The target is a response regulator receiver domain-containing protein from Alphaproteobacteria.

Target sequence: MPLAGTRVFIVEDEALILDTLQDMLEDLGCHVVESAARVDEALAKLPSLDFDVAVLDVNVAGTRIDPVADVLAERGMPFFFASGYGRGSLPAAHSARVLLSKPYRTADLRAALHSVLPQ

Starting nanobody, numbered sequentially along the chain: EVQLVESGGGLVQPGRSLTLSCAASGFTFSIVAIGWYRQAPGKQRELVAAIVGDRTHYADSVKGRFTISRDNAKNSIYLQMNSLRPEDTALYYCAALTALGGYTLYWGQGTQVTVSS

Structure prediction before any mutation:
């Protein structure tokens, strides 16, 4: 129920979108502990990163998010996708995961967070 | 038609000030965030300052020197640039993020700022 103190990892390459998402998460009481603007950057950060949930854009700087989603799923880490292109844009191996459809508002983000986080 | 038109660029000496303006028109959907990017020769385009909702954001390199502001009546944003340095030399772009089709980013054509003695 309460999201206060939830630590979030974001993979998103567009600075204005990232800043917008960070602003919404802060309004919900969440804390963005790290972000990555590239898939290789995200993969390099993951082994040492401590977080509760990840928000993954489905395409980051022209590269598909599949390798990051695969690592998170293998480790049992909660995550959901953000996409403007609907469920068909999700990695095939993760097509049933929660999708935050772009454009989204803070309420949509809240709902996505609640749906993937443990109670 | 959607337009972002920058103005106010020019050649100035280090330590001087400039104000950039961006007039937005033709937007039939909500602007979620709006701000200024810059691109120096041979470098990647970078976010300089933005207004997101009621909050402002600045790149570390410009904090305390640059101020972004908005005039809703004129549908315009401004970038006040004080204590300009040669490193601020760049093509400055206004950019608007809209809630259309998974967030669409619109760009102006840019206004050149050159800081040189």
């Amino acid at each position: 129920m309460p999201l206060a103190g939830t630590r979030v990892f974001i993979v998103e390459d567009e600075a204005l979108i990232l800043d917008t998402l960070q602003d919404m998460l802060e309004d919900l009481g969440c804390h963005v502990v790290e972000s990555a603007a590239r898939v290789d950057e995200a993969l390099a950060k993951l082994p040492s990163l401590d977080f509760d949930v990840a928000v993954l854009d489905v395409n980051v700087a022209g590269t598909r998010i599949d390798p990051v989603a695969d690592v998170l799923a293998e480790r049992g880490m909660p995550f959901f996708f953000a996409s403007g292109y609907g469920r068909g844009s999700l990695p095939a191996a993760h097509s049933a995961r929660v999708l935050l459809s772009k454009p989204y508002r803070t309420a949509d983000l809240r709902a996505a967070l609640h749906s993937v986080l443990p109670q | 038609e959607v337009q972002l038109v920058e103005s106010g660029g020019g050649l100035v000496q280090p330590g001087r000030s400039l104000t950039l303006s961006c007039a937005a028109s033709g937007f039939t959907f909500s602007i979620v965030a709006i701000g200024w990017y810059r691109q120096a020769p041979g470098k990647q385009r970078e976010l300089v300052a933005a207004i997101v909702g009621d909050r402002t954001h600045y790149a570390d390199s410009v904090k305390g020197r640059f101020t972004i502001s908005r005039d809703n009546a004129k549908n315009s944003i401004y970038l006040q640039m004080n204590s300009l340095r040669p490193e601020d030399t760049a093509l400055y772009y206004c950019a608007a993020l809209t809630a259309l089709g998974g967030y669409t980013l619109y760009w102006g054509q840019g206004t050149q700022v050159t800081v040189s003695s």

Every structure and effect described here is a computational prediction, and none has been measured in the laboratory.

## Variant 1: positions 100, 103 and 105

The mutant L100T/Y103R/L105I is classed as reducing predicted affinity. In the starting binder's CDR3, Tyr103 lies against target Ile17, Lys102, Pro103 and Tyr104 and hydrogen-bonds to the Tyr104 backbone. Binder Leu105 rests on target Glu14, while Leu100 only grazes target Pro103. The variant cannot be placed reliably, and the three effects cannot be separated.

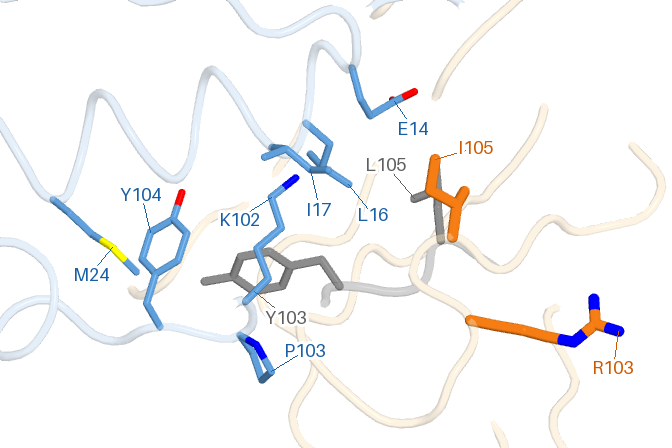
Y103R and L105I, overlaid on the earlier pose near target Glu14, Ile17 and Tyr104, with old side chains gray, new ones orange and target residues blue. Each close-up shows one of several predicted models, with close polar atoms joined by dashes; only those that persist from model to model count as bonds in the text.

## Variant 2: position 103

Upon Y103I, the complex is predicted to form less readily. No dependable pose emerges. Isoleucine is hydrophobic but lacks tyrosine's broad ring and hydroxyl, which suggests that hydrophobicity alone is insufficient between target Ile17 and the Lys102–Tyr104 loop.

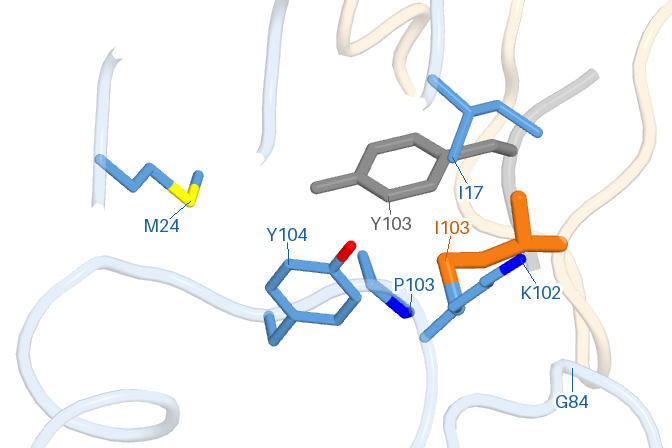
Y103I beside target Ile17, Lys102, Pro103 and Tyr104.

## Variant 3: position 55

Variant R55Q, modelled against the target, shows a loss in affinity. Binder Arg55, in CDR2, forms salt bridges with Asp23, Glu26 and Asp27 on a target helix. Glutamine is shorter and uncharged, so it probably complements this acidic patch less well, although its own placement is uncertain.

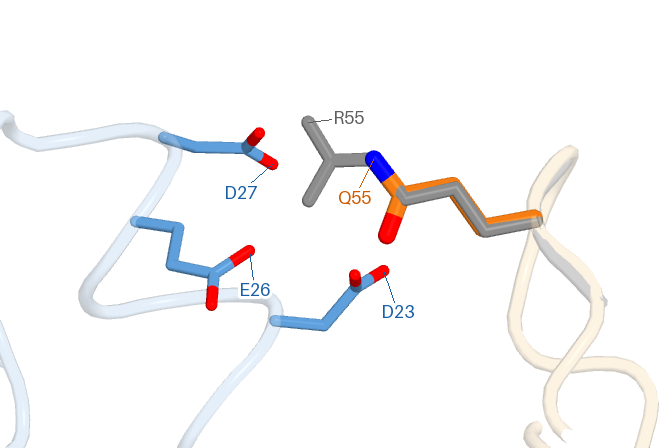
R55Q, overlaid on the earlier pose, with target Asp23, Glu26 and Asp27.

## Variant 4: position 32

With V32Q, affinity for the target is expected to decrease. Binder Val32, in CDR1, has no persistent target contact, and the variant has no reliable pose, so the contacts do not explain the loss.

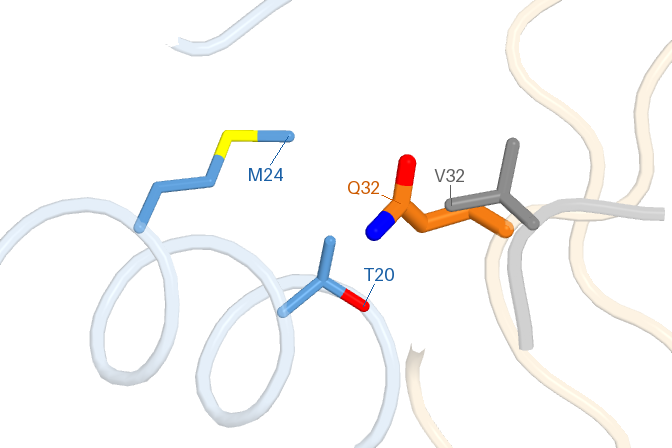
V32Q, overlaid on the earlier pose, with target Thr20 and Met24.

## Variant 5: positions 99, 102 and 103

The binder is altered by A99R, G102R and Y103R, and its predicted grip loosens. In the incumbent, still the starting design, Ala99 sits against target Pro103, and Gly102 skims target Gly84, Lys102 and Pro103. The variant's pose is unresolved. Losing binder Tyr103 may suffice to explain the result, though added bulk and positive charge near target Lys102 could contribute.

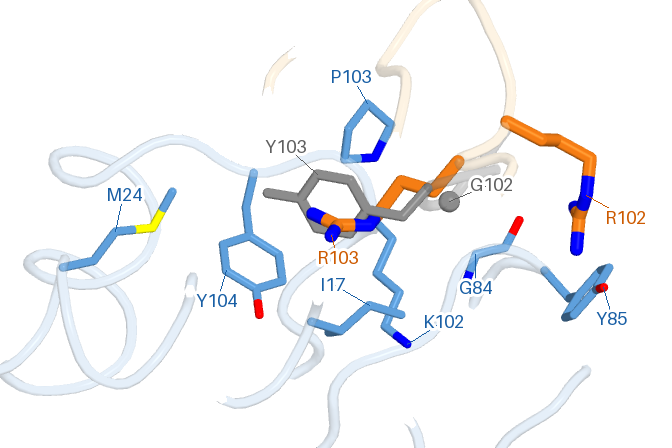
Y103R and G102R, overlaid on the earlier pose, with target Gly84, Lys102, Pro103 and Tyr104.

## Variant 6: position 57

Introducing H57F greatly raises the binder's predicted affinity. In CDR2, His57 makes only glancing contact with target Asp19 and Asp23, whereas Phe57 settles against target Asp19 and Gln22. Even polar side chains offer carbon surface, and the larger, nonpolar ring plausibly covers it better. This variant becomes the incumbent.

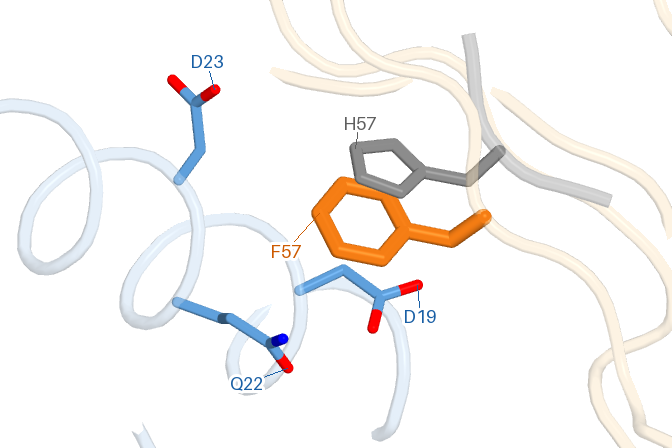
H57F beside target Asp19, Gln22 and Asp23.

## Variant 7: positions 33, 55 and 57

The mutant A33L/R55H/F57K is predicted to be roughly affinity-neutral. It adopts a different pose, in which binder Leu33 rests on target Leu16 and Ile17, where alanine only brushes Leu16 and Thr20. Binder His55 gives up the arginine's salt bridges but contacts target Thr20 and Met24 and hydrogen-bonds to Asp27. Binder Lys57 lies along target Leu16, Asp19 and Thr20 and forms salt bridges with Asp19 and Asp23. The new charge may compensate for the one removed. The incumbent is retained.

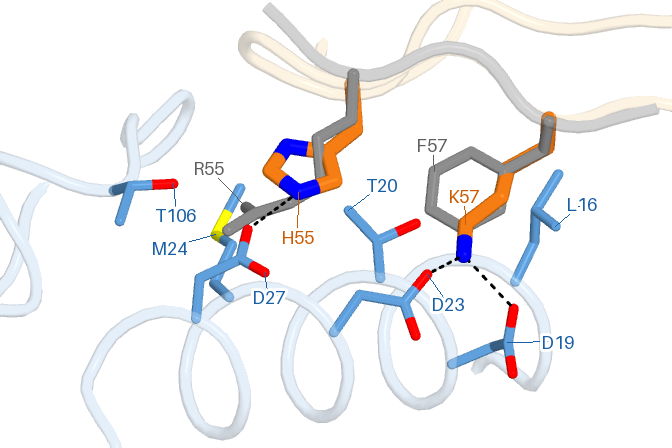
R55H and F57K, with the old binder overlaid on the new pose, near target Asp19, Thr20, Asp23 and Asp27.

## Variant 8: positions 32, 55 and 97

Upon V32Q, R55Y and L97S, the modelled complex forms less readily. The pose shifts, and binder residue 32 moves from target Thr20 to Ile17, Pro103 and Tyr104. Binder Tyr55 hydrogen-bonds to target Asp23 but makes no salt bridges. Binder Leu97 covers target Leu16 and Ile17, whereas serine keeps Ile17 and hydrogen-bonds to Glu14.

In the binder's framework, Tyr37 loses its hydrogen bond to target Glu14, and Leu47 leaves target Ala15. The new contacts apparently fail to offset these losses.

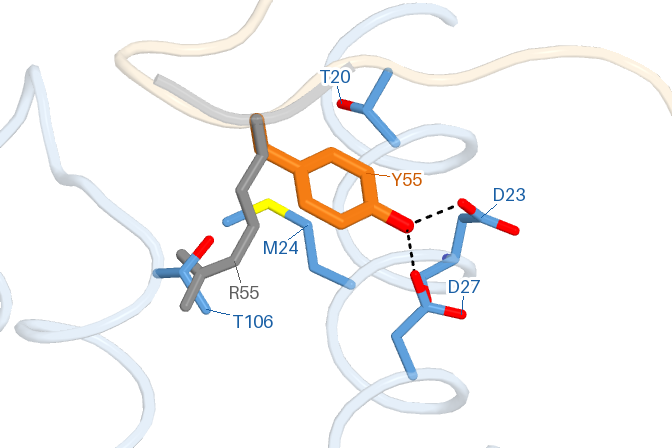
R55Y, with the old binder overlaid on the new pose, near target Asp23, Met24 and Asp27.

## Variant 9: positions 28, 54 and 102

Variant T28I/D54S/G102R shows a large gain in computed affinity. Binder positions 28 and 54 have no persistent target contact before or after, and Arg102 only grazes target Pro103, so the contacts leave the gain unexplained. A more positive binder may suit the acidic target helix, but no single substitution can be credited. All three join Phe57 in the new incumbent.

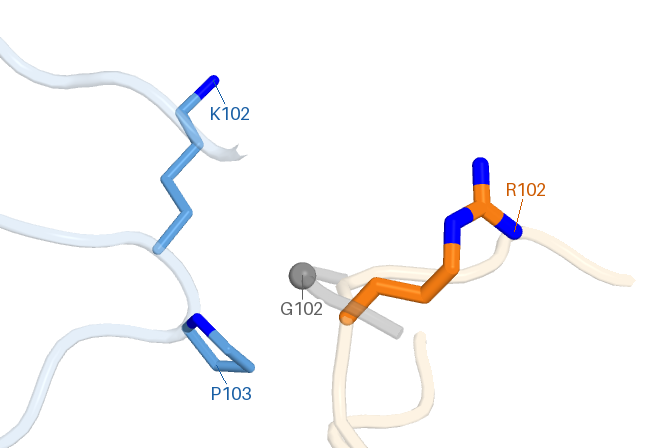
G102R beside target Lys102 and Pro103.

## Variant 10: position 99

With A99S, affinity is expected to fall. Both side chains rest on target Pro103, and binder Arg102 even gains contacts with target Gly84 and Tyr85. One possible cost is placing a hydroxyl against the nonpolar proline ring, which offers it no hydrogen-bonding partner.

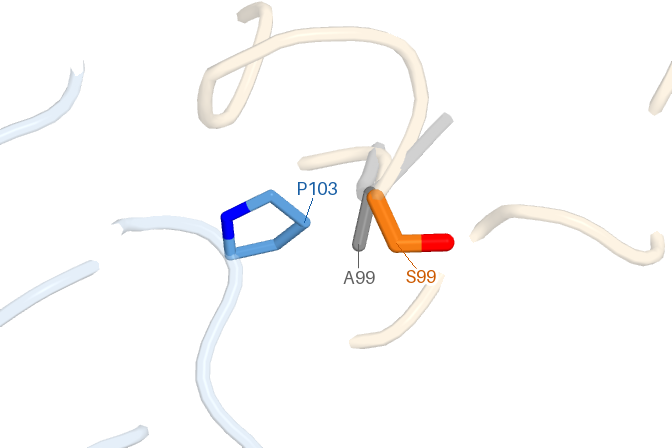
A99S beside target Pro103.

## Variant 11: positions 52, 55 and 97

The binder receives V52Y, R55Y and L97D, and its predicted grip loosens sharply. In the incumbent, Val52 fits against target Asp19, Thr20 and Asp23. The variant, which cannot be positioned with confidence, enlarges that residue, removes the charge of binder Arg55 and puts a carboxylate where leucine meets target Leu16 and Ile17. Any of these could be costly.

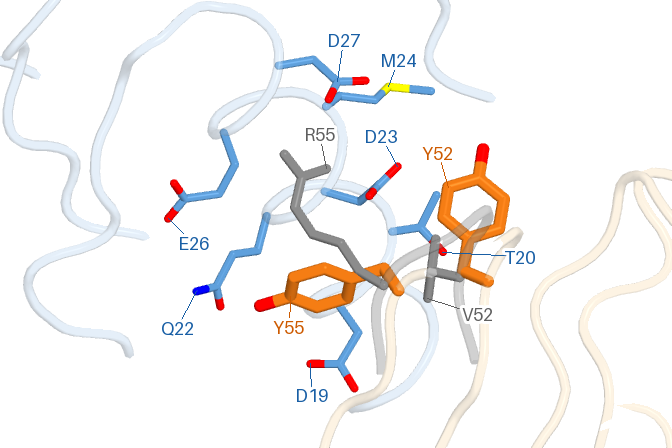
R55Y and V52Y, overlaid on the earlier pose, with target Asp19, Thr20, Asp23 and Asp27.

## Variant 12: positions 57, 99 and 105

Introducing F57H, A99L and L105F greatly lowers predicted affinity. The binder moves to another surface: His57 meets target Asp40, Glu41 and Ala44, Phe105 meets target Pro47, Val71 and Arg75, and Leu99 has no lasting partner. Undoing H57F probably contributes, given variant 6, and the larger CDR3 side chains may fit poorly at target Pro103 and Glu14.

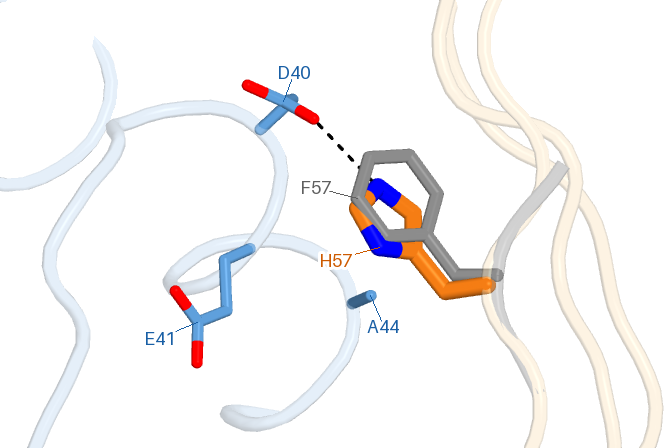
F57H, with the old binder overlaid on the new pose, near target Asp40, Glu41 and Ala44.

## Variant 13: positions 55, 96 and 103

The mutant R55Y/A96T/Y103I is classed as strongly reducing predicted affinity. It has no trustworthy pose. It removes both the arginine that pairs with target Asp23 and Asp27 and the tyrosine that bonds to the target loop, and variants 2 and 3 show each position to be sensitive alone. Binder Ala96 scarcely reaches target Leu16, and its share of the effect is unknown.

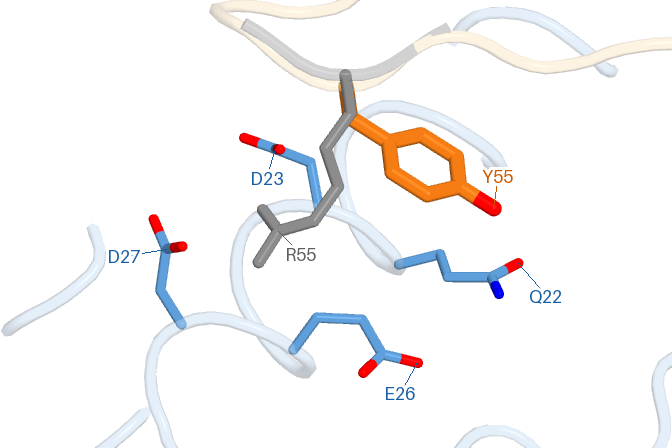
R55Y, overlaid on the earlier pose, with target Gln22, Asp23, Glu26 and Asp27.

## Variant 14: positions 57, 101 and 102

Upon F57D, G101N and R102T, the complex is predicted to form far less readily. Binder Asp57 replaces the ring lying on target Asp19, Gln22 and Asp23 with a negative charge close to Asp19, making repulsion a likely contributor. Binder residues 101 and 102 remain marginal contacts, but Tyr103 loses its hydrogen bond to the target Tyr104 backbone. Removing the charge of binder Arg102 may also matter.

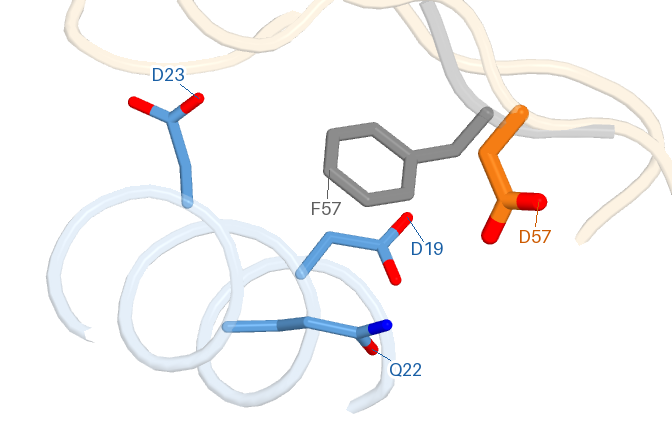
F57D beside target Asp19, Gln22 and Asp23.

## Variant 15: position 97

Variant L97I, modelled against the target, shows a large loss in affinity. Binder Leu97 lies on the hydrophobic target pair Leu16 and Ile17. Isoleucine is the same size but branches nearer the backbone, so shape appears to matter here, although no reliable pose is available to show how.

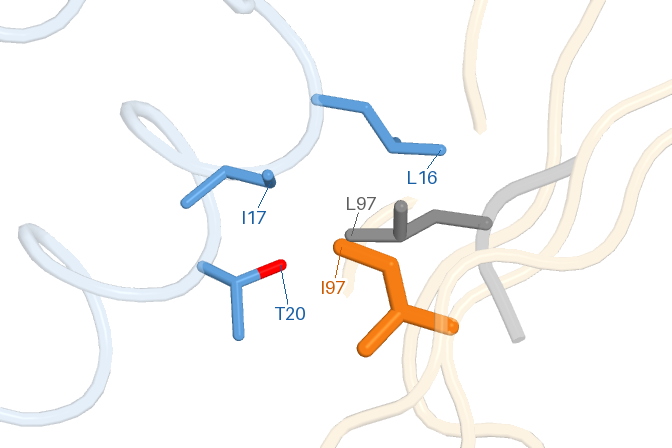
L97I beside target Leu16, Ile17 and Thr20.

## Variant 16: position 32

With V32A, affinity is expected to drop steeply. Binder Val32 only brushes target Thr20, and alanine loses even that. Elsewhere, binder Ala33 gains contact with target Leu16, but binder Leu47 and Ala99 lose their hold on target Leu16 and Pro103, respectively. Together with V32Q, this suggests that valine acts indirectly, perhaps by supporting the binding loops.

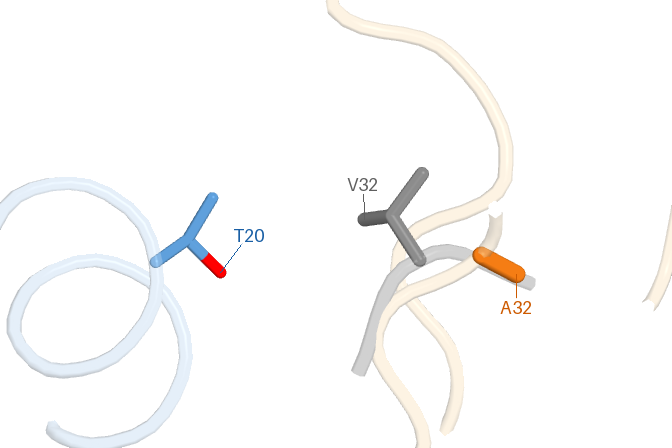
V32A beside target Thr20.

## Variant 17: position 105

The binder is altered by L105N, and its predicted grip becomes much looser. Binder Leu105 rests against target Glu14, while the variant's placement is uncertain. Asparagine could in principle hydrogen-bond to glutamate, but leucine's longer, nonpolar side chain seems to serve better, either in that contact or in shaping CDR3.

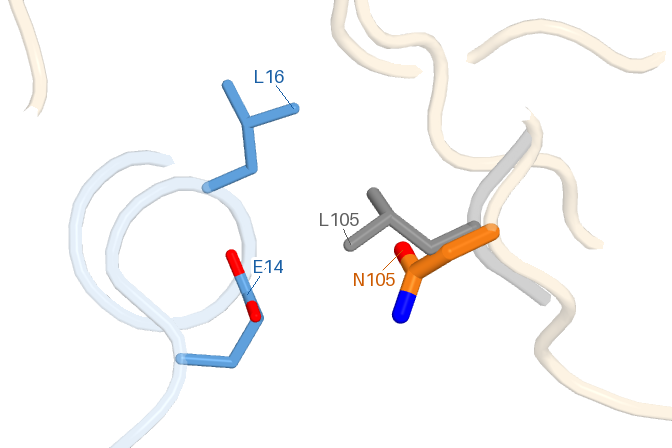
L105N, overlaid on the earlier pose, with target Glu14 and Leu16.

## What the target asks of a binder

The best design is variant 9, which carries T28I, D54S, H57F and G102R and is predicted to bind far better than the start, with a confidently modelled interface.

Final sequence: EVQLVESGGGLVQPGRSLTLSCAASGFIFSIVAIGWYRQAPGKQRELVAAIVGSRTFYADSVKGRFTISRDNAKNSIYLQMNSLRPEDTALYYCAALTALGRYTLYWGQGTQVTVSS

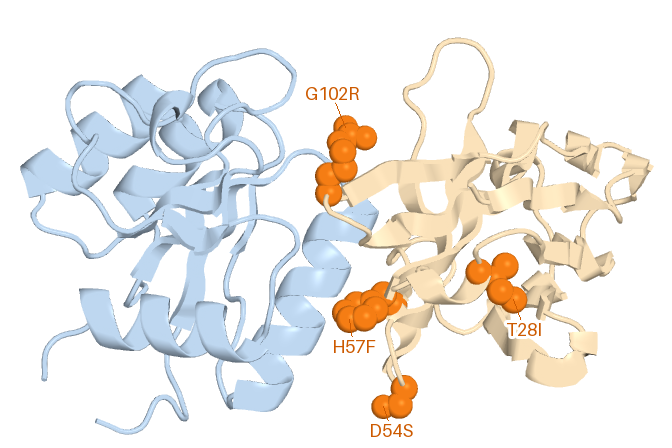
The final complex, with the target pale blue, the binder pale orange and side chains that differ from the start as orange spheres.

Along the target's acidic helix, the predictions favor a CDR2 that combines positive charge with nonpolar packing. Binder Arg55 pairs with target Asp23 and Asp27, the Phe57 ring covers target Asp19, Gln22 and Asp23, and compact Val52 sits beside target Thr20.

Around target Glu14 to Ile17, they favor leucines at binder positions 97 and 105. Framework Leu47 and Tyr37, neither of which is varied, add packing, and Tyr37 hydrogen-bonds to target Glu14 and the Leu16 backbone. At the target's Lys102–Tyr104 loop, they favor an aromatic, hydrogen-bonding Tyr103 and a small, nonpolar Ala99 on the binder. They also favor keeping binder Val32 and, as a group, Ile28, Ser54 and Arg102, despite little direct contact.

The predictions disfavor a smaller or polar residue at binder position 32, glutamine at 55, isoleucine at 97 or 103, and polar replacements at 99 or 105. Acidic residues at 57 and 97 also appear best avoided, although that evidence comes only from combined substitutions.